# Mutating a nanobody against a putative bacterial endonuclease

The surface this nanobody covers on its target, a putative bacterial endonuclease, runs from a helix across the edge of a β-sheet to the C-terminal tail. It offers both side chains to pack against and backbone groups to hydrogen-bond with.

Target sequence: MKTSYVYILTNKYRTTFYIGITSELTKRIAEHQLGKGSLFTAKYNLKYLIYYEEFLDIQQAIKREKQLKSWKKDWKIDLVKKKNPELKTIELI

Starting nanobody: QVQLQESGGGLVQAGGSLRLSCAASGNLSNILFMGWYRQAPGKERELVAGIRVLGREIYADSVKGRFTISRDNAKNTVYLQMNSLKPEDTAVYYCAVKKLAPGVGVGVEFYWGQGTQVTVSS

The predicted pose of the binder on its target:
Amino acid sequence: MKTSYVYILTNKYRTTFYIGITSELTKRIAEHQLGKGSLFTAKYNLKYLIYYEEFLDIQQAIKREKQLKSWKKDWKIDLVKKKNPELKTIELI
Amino acid sequence: QVQLQESGGGLVQAGGSLRLSCAASGNLSNILFMGWYRQAPGKERELVAGIRVLGREIYADSVKGRFTISRDNAKNTVYLQMNSLKPEDTAVYYCAVKKLAPGVGVGVEFYWGQGTQVTVSS
């Protein structure tokens, strides 16, 4: 059984947020940091991880990803702030 | 949980070589860093060398050119080859793993081995 992650990236100024899903969180975030994650995240420098949720069931992760993608920006920010009030980057290094 | 077992320390004369090993077991997903720190008596624990995500190596300036970090992914083991050893390298060497915390959040966890003594005599 492979763990799945729903994660949130943002830019330097915390004005734009990207919702992603992966089974290999650290590898995927490192790819985003190198500009190799997606065309959208590379174009807008969305490379700073600020939040993640772990799932043992990929179908629940997919459902959560779709839910978060449908949310208004302020709702995403409120979610993250419950655990990360300053929207600080989770440092990979 | 991650368990770390170091080996390979000992007594060596200045100019000599040692190879440290650290075998990791347990939950090894989402590792950010695996490598070595050291602590001499009366000093703070300091980074020596390690391997970060995507295989990127990092070294303290004091050991560049003398120490080499490597990893055997099949054995979940990192090695520190220490050449041209100096008395200043005398310390307890600790294997360390940094990884993302499980669950919902923003956390990082650190795991340390028990340490292995390296003593370099002049």

All structures and binding effects here are computed, and none has been tested by experiment. Numbering is sequential along each chain, without an antibody scheme. Residues belong to the nanobody unless marked as the target's.

## L32E

In CDR1, L32 rests against target T26 and L92. Were the binder to take on L32E, the predicted result would be weaker binding, so the starting design remains the running best. The variant cannot be placed reliably on the target, perhaps because a charged carboxylate is costly to bury where leucine sat.

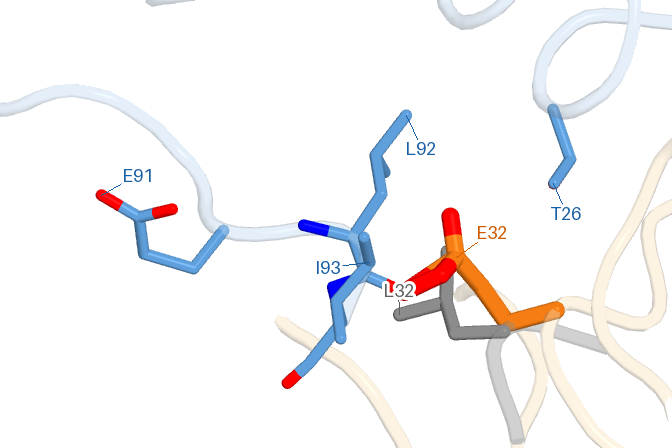
L32E beside target T26 and L92, with the old side chain gray, the new one orange and target residues blue. The close-ups each come from a single predicted structure, whose polar contacts are dashed; the text follows the consensus of the predictions, so the two can differ.

## V53I + K98R + G105I

V53 in CDR2 touches target A30. In CDR3, K98 hydrogen-bonds to the backbone of target I93, and G105 pairs backbone to backbone with target Y52. The prediction flags a possible affinity loss, and the variant is dropped. Its binding mode is uncertain. Branched isoleucine may crowd the backbone pairing, though any of the mutations could be responsible.

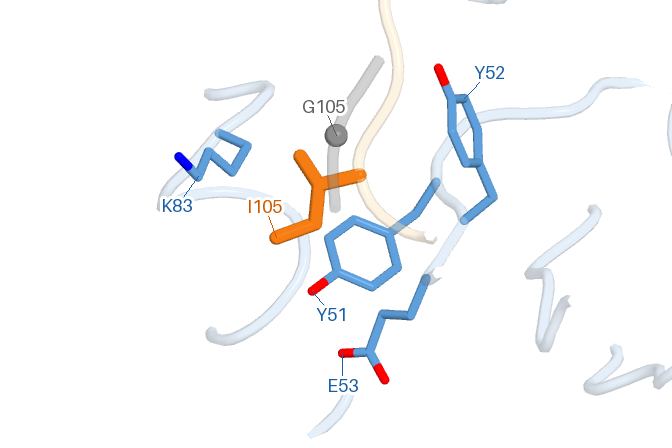
G105I laid onto the earlier design's pose, near target Y51, Y52, E53 and K83.

## R56K + P102H + V106P

R56 in CDR2 grazes target I93; in CDR3, P102 grazes target E54 and V106 lies against target N84 and I90. These substitutions enhance predicted affinity, and all three enter the running best.

K56 makes no lasting contact, and H102 only brushes target E54. P106 keeps valine's partners and adds target K83, which V104 now reaches too. Proline restricts the backbone and may hold the loop in a suitable shape, but its contribution is not isolated.

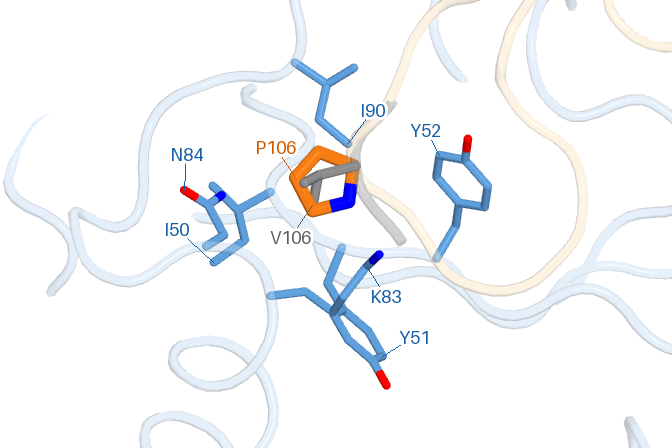
V106P among target K83, N84 and I90.

## L100V + H102P + F110R

Within CDR3, L100 nestles against target L25, T26 and Y52, H102 skims target E54, and F110 has no stable partner. With these mutations, binding would be expected to fall sharply, and they are set aside. No dependable pose emerges. Shortening L100 could leave a gap between the target's helix and strand, although this variant cannot separate the causes.

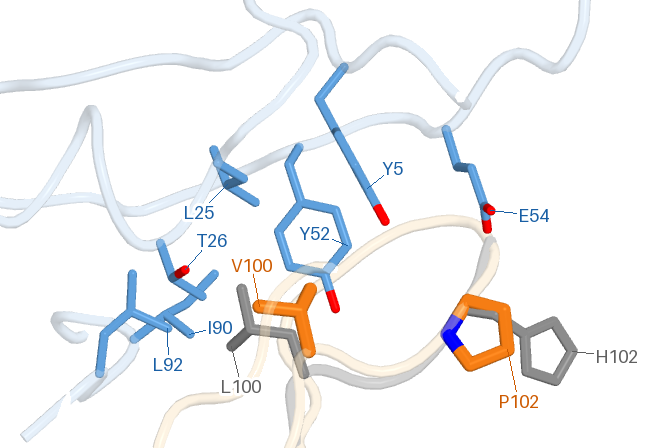
L100V and H102P near target L25, T26, Y52 and E54.

## N30S + R52F + L54A

N30 in CDR1 touches target Y5 and T26, hydrogen-bonding to that tyrosine and to the backbone of target L25 and T26. In CDR2, R52 meets target I93 and L54 meets target A30. This set is flagged for a large predicted affinity loss and is not kept. The new contacts are unresolved. Serine and alanine may be too short to maintain the packing, or the rigid phenyl ring may fit poorly.

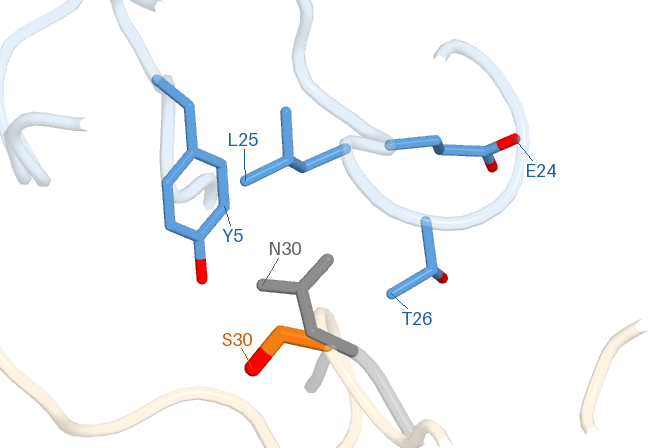
N30S beside target Y5, L25 and T26.

## V53I

In the running best, V53 makes only glancing contact with target T26 and A30. The V53I substitution is about neutral for predicted affinity, so valine stays. I53 reaches target L92, apparently without net benefit. This tolerance suggests that the earlier loss with V53I + K98R + G105I owes more to the CDR3 mutations.

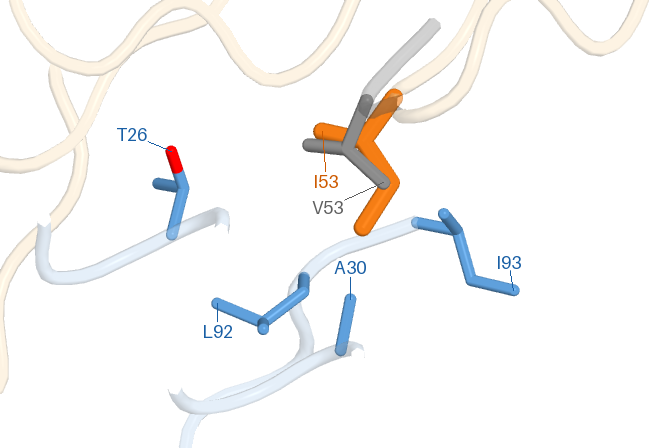
V53I with target T26, A30, L92 and I93.

## A101L + G105A + P106G

The backbones of A101 and G105 hydrogen-bond to target Y52, while P106 sits against target K83, N84 and I90. Were the binder to adopt these mutations, modelled binding would be far weaker, so the running best stands. The variant finds no convincing placement. Added bulk at 101 and 105 may disturb the hydrogen bonds, while glycine at 106 gives up both packing surface and rigidity.

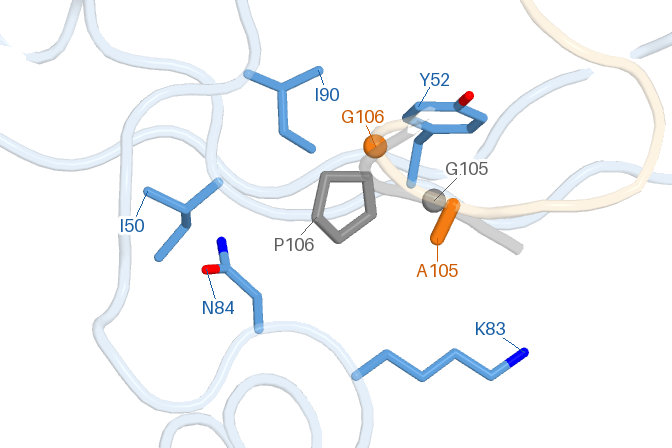
P106G and G105A near target Y52, K83, N84 and I90.

## L32P + L54F + G105R

L32 contacts target T26 and L92, L54 contacts target A30, and G105 pairs with the backbone of target Y52. The flag here is for a large computed loss of affinity, and the variant is discarded. Without a trustworthy structure, the causes are conjecture: proline may distort CDR1, and phenylalanine or arginine may lack room. Every replacement of G105 so far accompanies a loss, though always alongside other mutations.

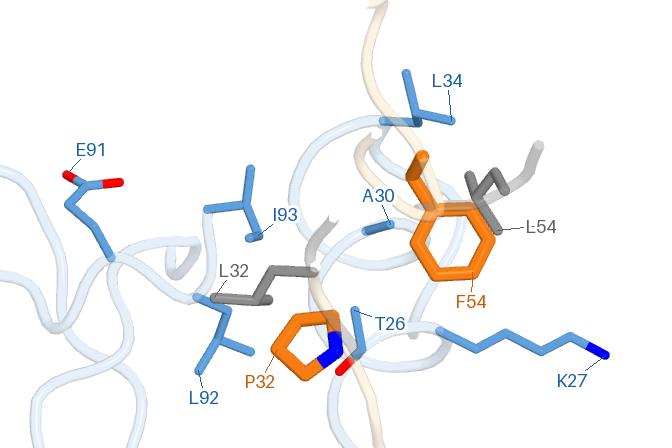
L32P and L54F with target T26, A30, L34 and L92.

## L100V

L100 bridges the target's helix, at L25 and T26, and its strand, at Y52. The L100V substitution greatly reduces predicted affinity, and leucine is retained. The complex can no longer be modelled with confidence. Valine is also hydrophobic, but it is shorter and branches nearer the backbone, so reach and shape probably matter here. This mutation alone could account for the result of L100V + H102P + F110R.

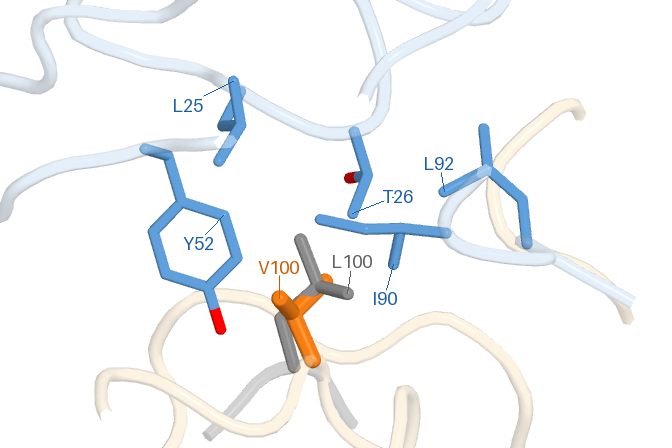
L100V laid onto the earlier design's pose, beside target L25, T26 and Y52.

## R52L

R52 leans on the target's last residue, I93. Were the binder to take on R52L, predicted binding would hardly change, and the running best stays as it is. L52 lies against target E91 instead, with the nanobody in a different pose. The similar outcome therefore need not mean that leucine does the same job as arginine.

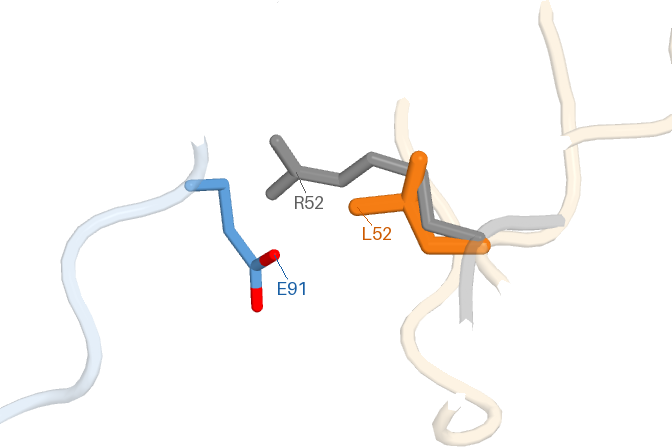
R52L beside target E91, with the old binder laid onto the new pose.

## N30L + R52L + L54V

N30 hydrogen-bonds to target Y5 and the backbone of target L25 and T26; R52 touches target I93, and L54 target A30. The prediction flags a large affinity gain, and this variant becomes the running best.

L30 packs against target Y5 and T26, L52 against target L92 and I93, and V54 against target K27 and A30. V53 gains target T26 and K27, and I58 gains target I93. Meanwhile L32 leaves target L92, and G103 loses a hydrogen bond to target E54 but keeps their backbone pairing.

Broader nonpolar packing plausibly outweighs the lost hydrogen bonds, which must compete with water. Since R52L alone is neutral, the gain seems to need N30L, L54V or some combination of the three.

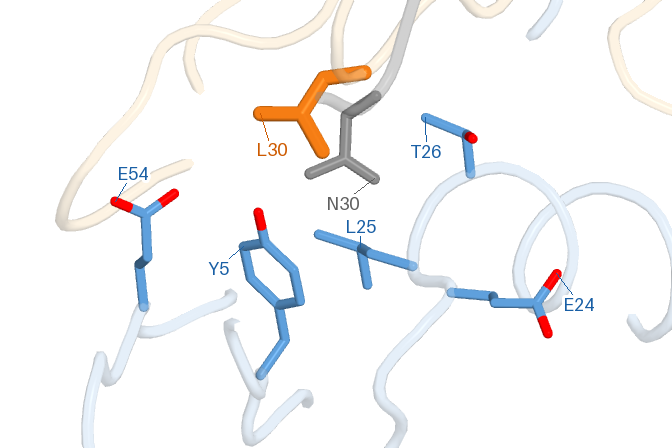
N30L near target Y5, L25 and T26.

## K98Y + G103K + G107W

K98 lies along target L92 and I93 and hydrogen-bonds to the backbone of target E91 and I93. The backbones of G103 and G107 bond to target E54 and Y52, respectively. These substitutions sharply reduce modelled affinity and are not carried forward. No clear binding mode remains. Tyrosine cannot reproduce lysine's flexible, charged tip, and replacing the glycines may bend the loop away from the strand.

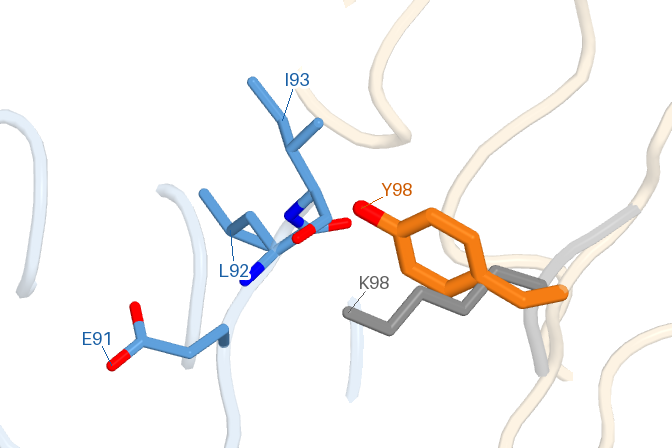
K98Y laid onto the earlier design's pose, with target E91, L92 and I93.

## I31V + L32H + F33L

In CDR1, L32 rests on target T26, while I31 and F33 lightly touch target T26 and L92, respectively. With these mutations, the expected result would be much weaker binding, so the running best is unchanged.

The V31 backbone hydrogen-bonds to target T26. H32 contacts target T26, A30 and L92, bonding to the last one's backbone, and L33 stays marginal. Elsewhere, L52 loses packing with target L92, K98 loses packing with target I93, and L100 trades target I90 for L92. New contacts do not guarantee a gain: burying a polar histidine and unsettling the tail contacts may cost more than they return.

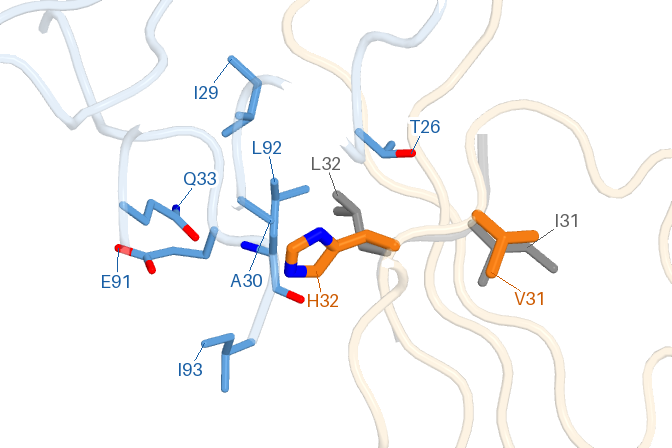
L32H and I31V among target T26, A30 and L92.

## F110R

F110, late in CDR3, has no persistent contact with the target. F110R is flagged for a predicted affinity gain and joins the running best. R110 only grazes target I93, while F33 now packs against that residue and P106 extends to target I50 and Y51.

So faint a direct contact does not explain the gain, though attraction to the target's C-terminal carboxylate is one possibility. In the earlier combination, L100V probably masks any benefit.

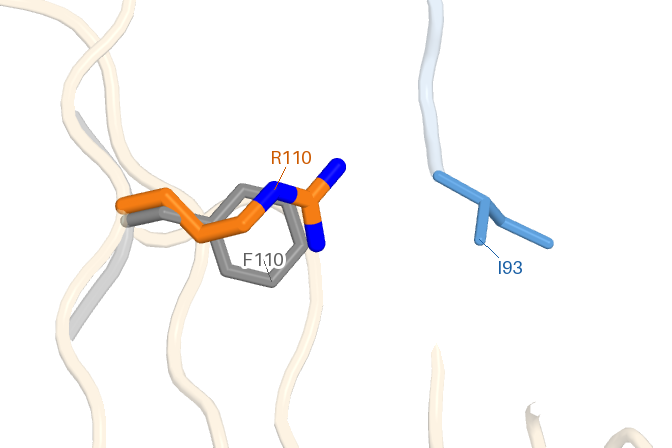
F110R beside target I93.

## L30R + A101P + G103P

L30 covers target Y5 and T26, while the backbones of A101 and G103 hydrogen-bond to target Y52 and E54, respectively. The substitutions strongly reduce computed affinity and are rejected. The variant's position on the target is unclear. Proline lacks an amide hydrogen and limits backbone angles, so it may disrupt these bonds; arginine also brings charge to a spot that accommodates leucine.

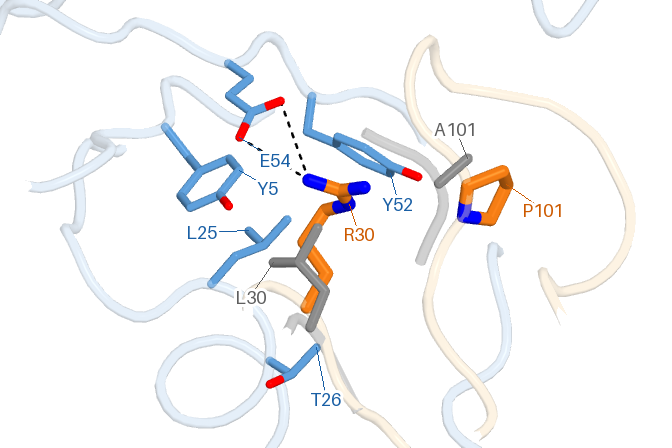
L30R and A101P near target Y5, T26, Y52 and E54.

## I58L

I58 in CDR2 sits against target I93. Were the binder to take on I58L, predicted binding would be about the same, so isoleucine remains. L58 keeps the contact, suggesting that this site accepts either branching pattern.

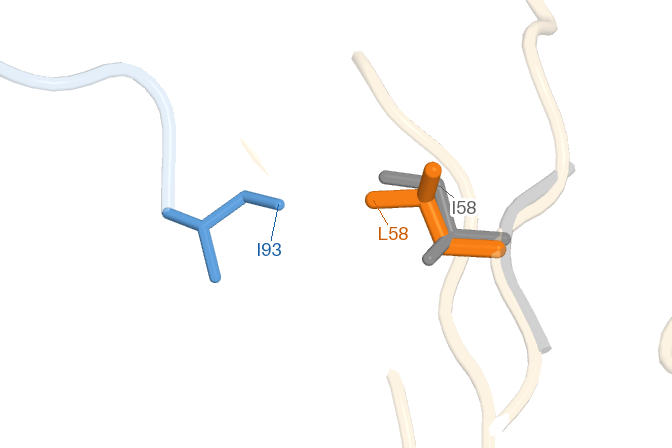
I58L next to target I93.

## V53L + V104P + P106V

V53 meets target T26 and K27, V104 meets target Y51, E53 and K83, and P106 spans target I50, Y51, K83, N84 and I90. The prediction flags a large affinity loss, and the mutations are left behind. No reliable complex is obtained. Proline at 104 may strain the neighbouring backbone pairing, and valine at 106, though workable in the starting design, may loosen the loop. V53L could contribute too.

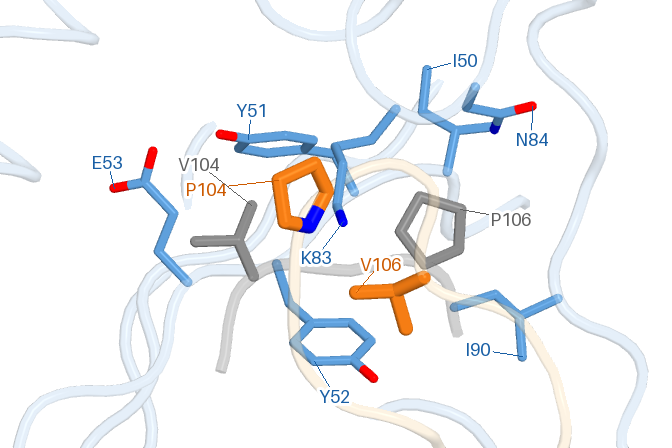
P106V and V104P laid onto the earlier design's pose, near target Y51, E53, K83 and I90.

## The final design

The best design overall carries N30L + R52L + L54V + R56K + P102H + V106P + F110R. It is predicted to bind far better than the start, with a confidently modelled interface.

Final sequence: QVQLQESGGGLVQAGGSLRLSCAASGNLSLILFMGWYRQAPGKERELVAGILVVGKEIYADSVKGRFTISRDNAKNTVYLQMNSLKPEDTAVYYCAVKKLAHGVGPGVERYWGQGTQVTVSS

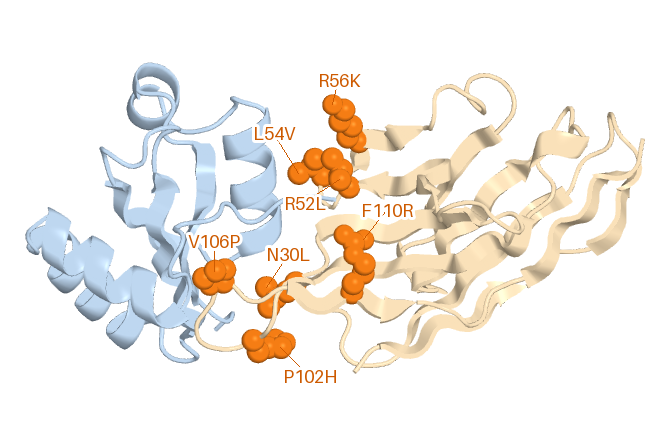
The whole final complex, with the target pale blue, the binder pale orange and side chains that differ from the start as orange spheres.

## What this target wants from a binder

The predictions favor a CDR3 whose backbone can follow the target's strand: A101, G105 and G107 hydrogen-bond to target Y52, and G103 to target E54, which H102 also bonds to in the final model. Small residues appear safest at 101, 103, 105 and 107, although that evidence comes from combined mutations. Leucine at 100 is the clearest side-chain preference, with V104 and P106 extending the packing toward target K83 and I90.

Around this core, the predictions favor aliphatic side chains: L30, L32, V53 and V54 along the target's helix, and L52 and I58 on its tail. Positions 53 and 58 each tolerate a conservative swap. Positive charge appears to suit the tail, with K98 bonding to its backbone and R110 nearby.

The changes to avoid, on these predictions, are shortening L100 and placing a negative charge at 32. Less certainly, they also argue against histidine or proline at 32, and against bulk or proline where the CDR3 backbone bonds to the target.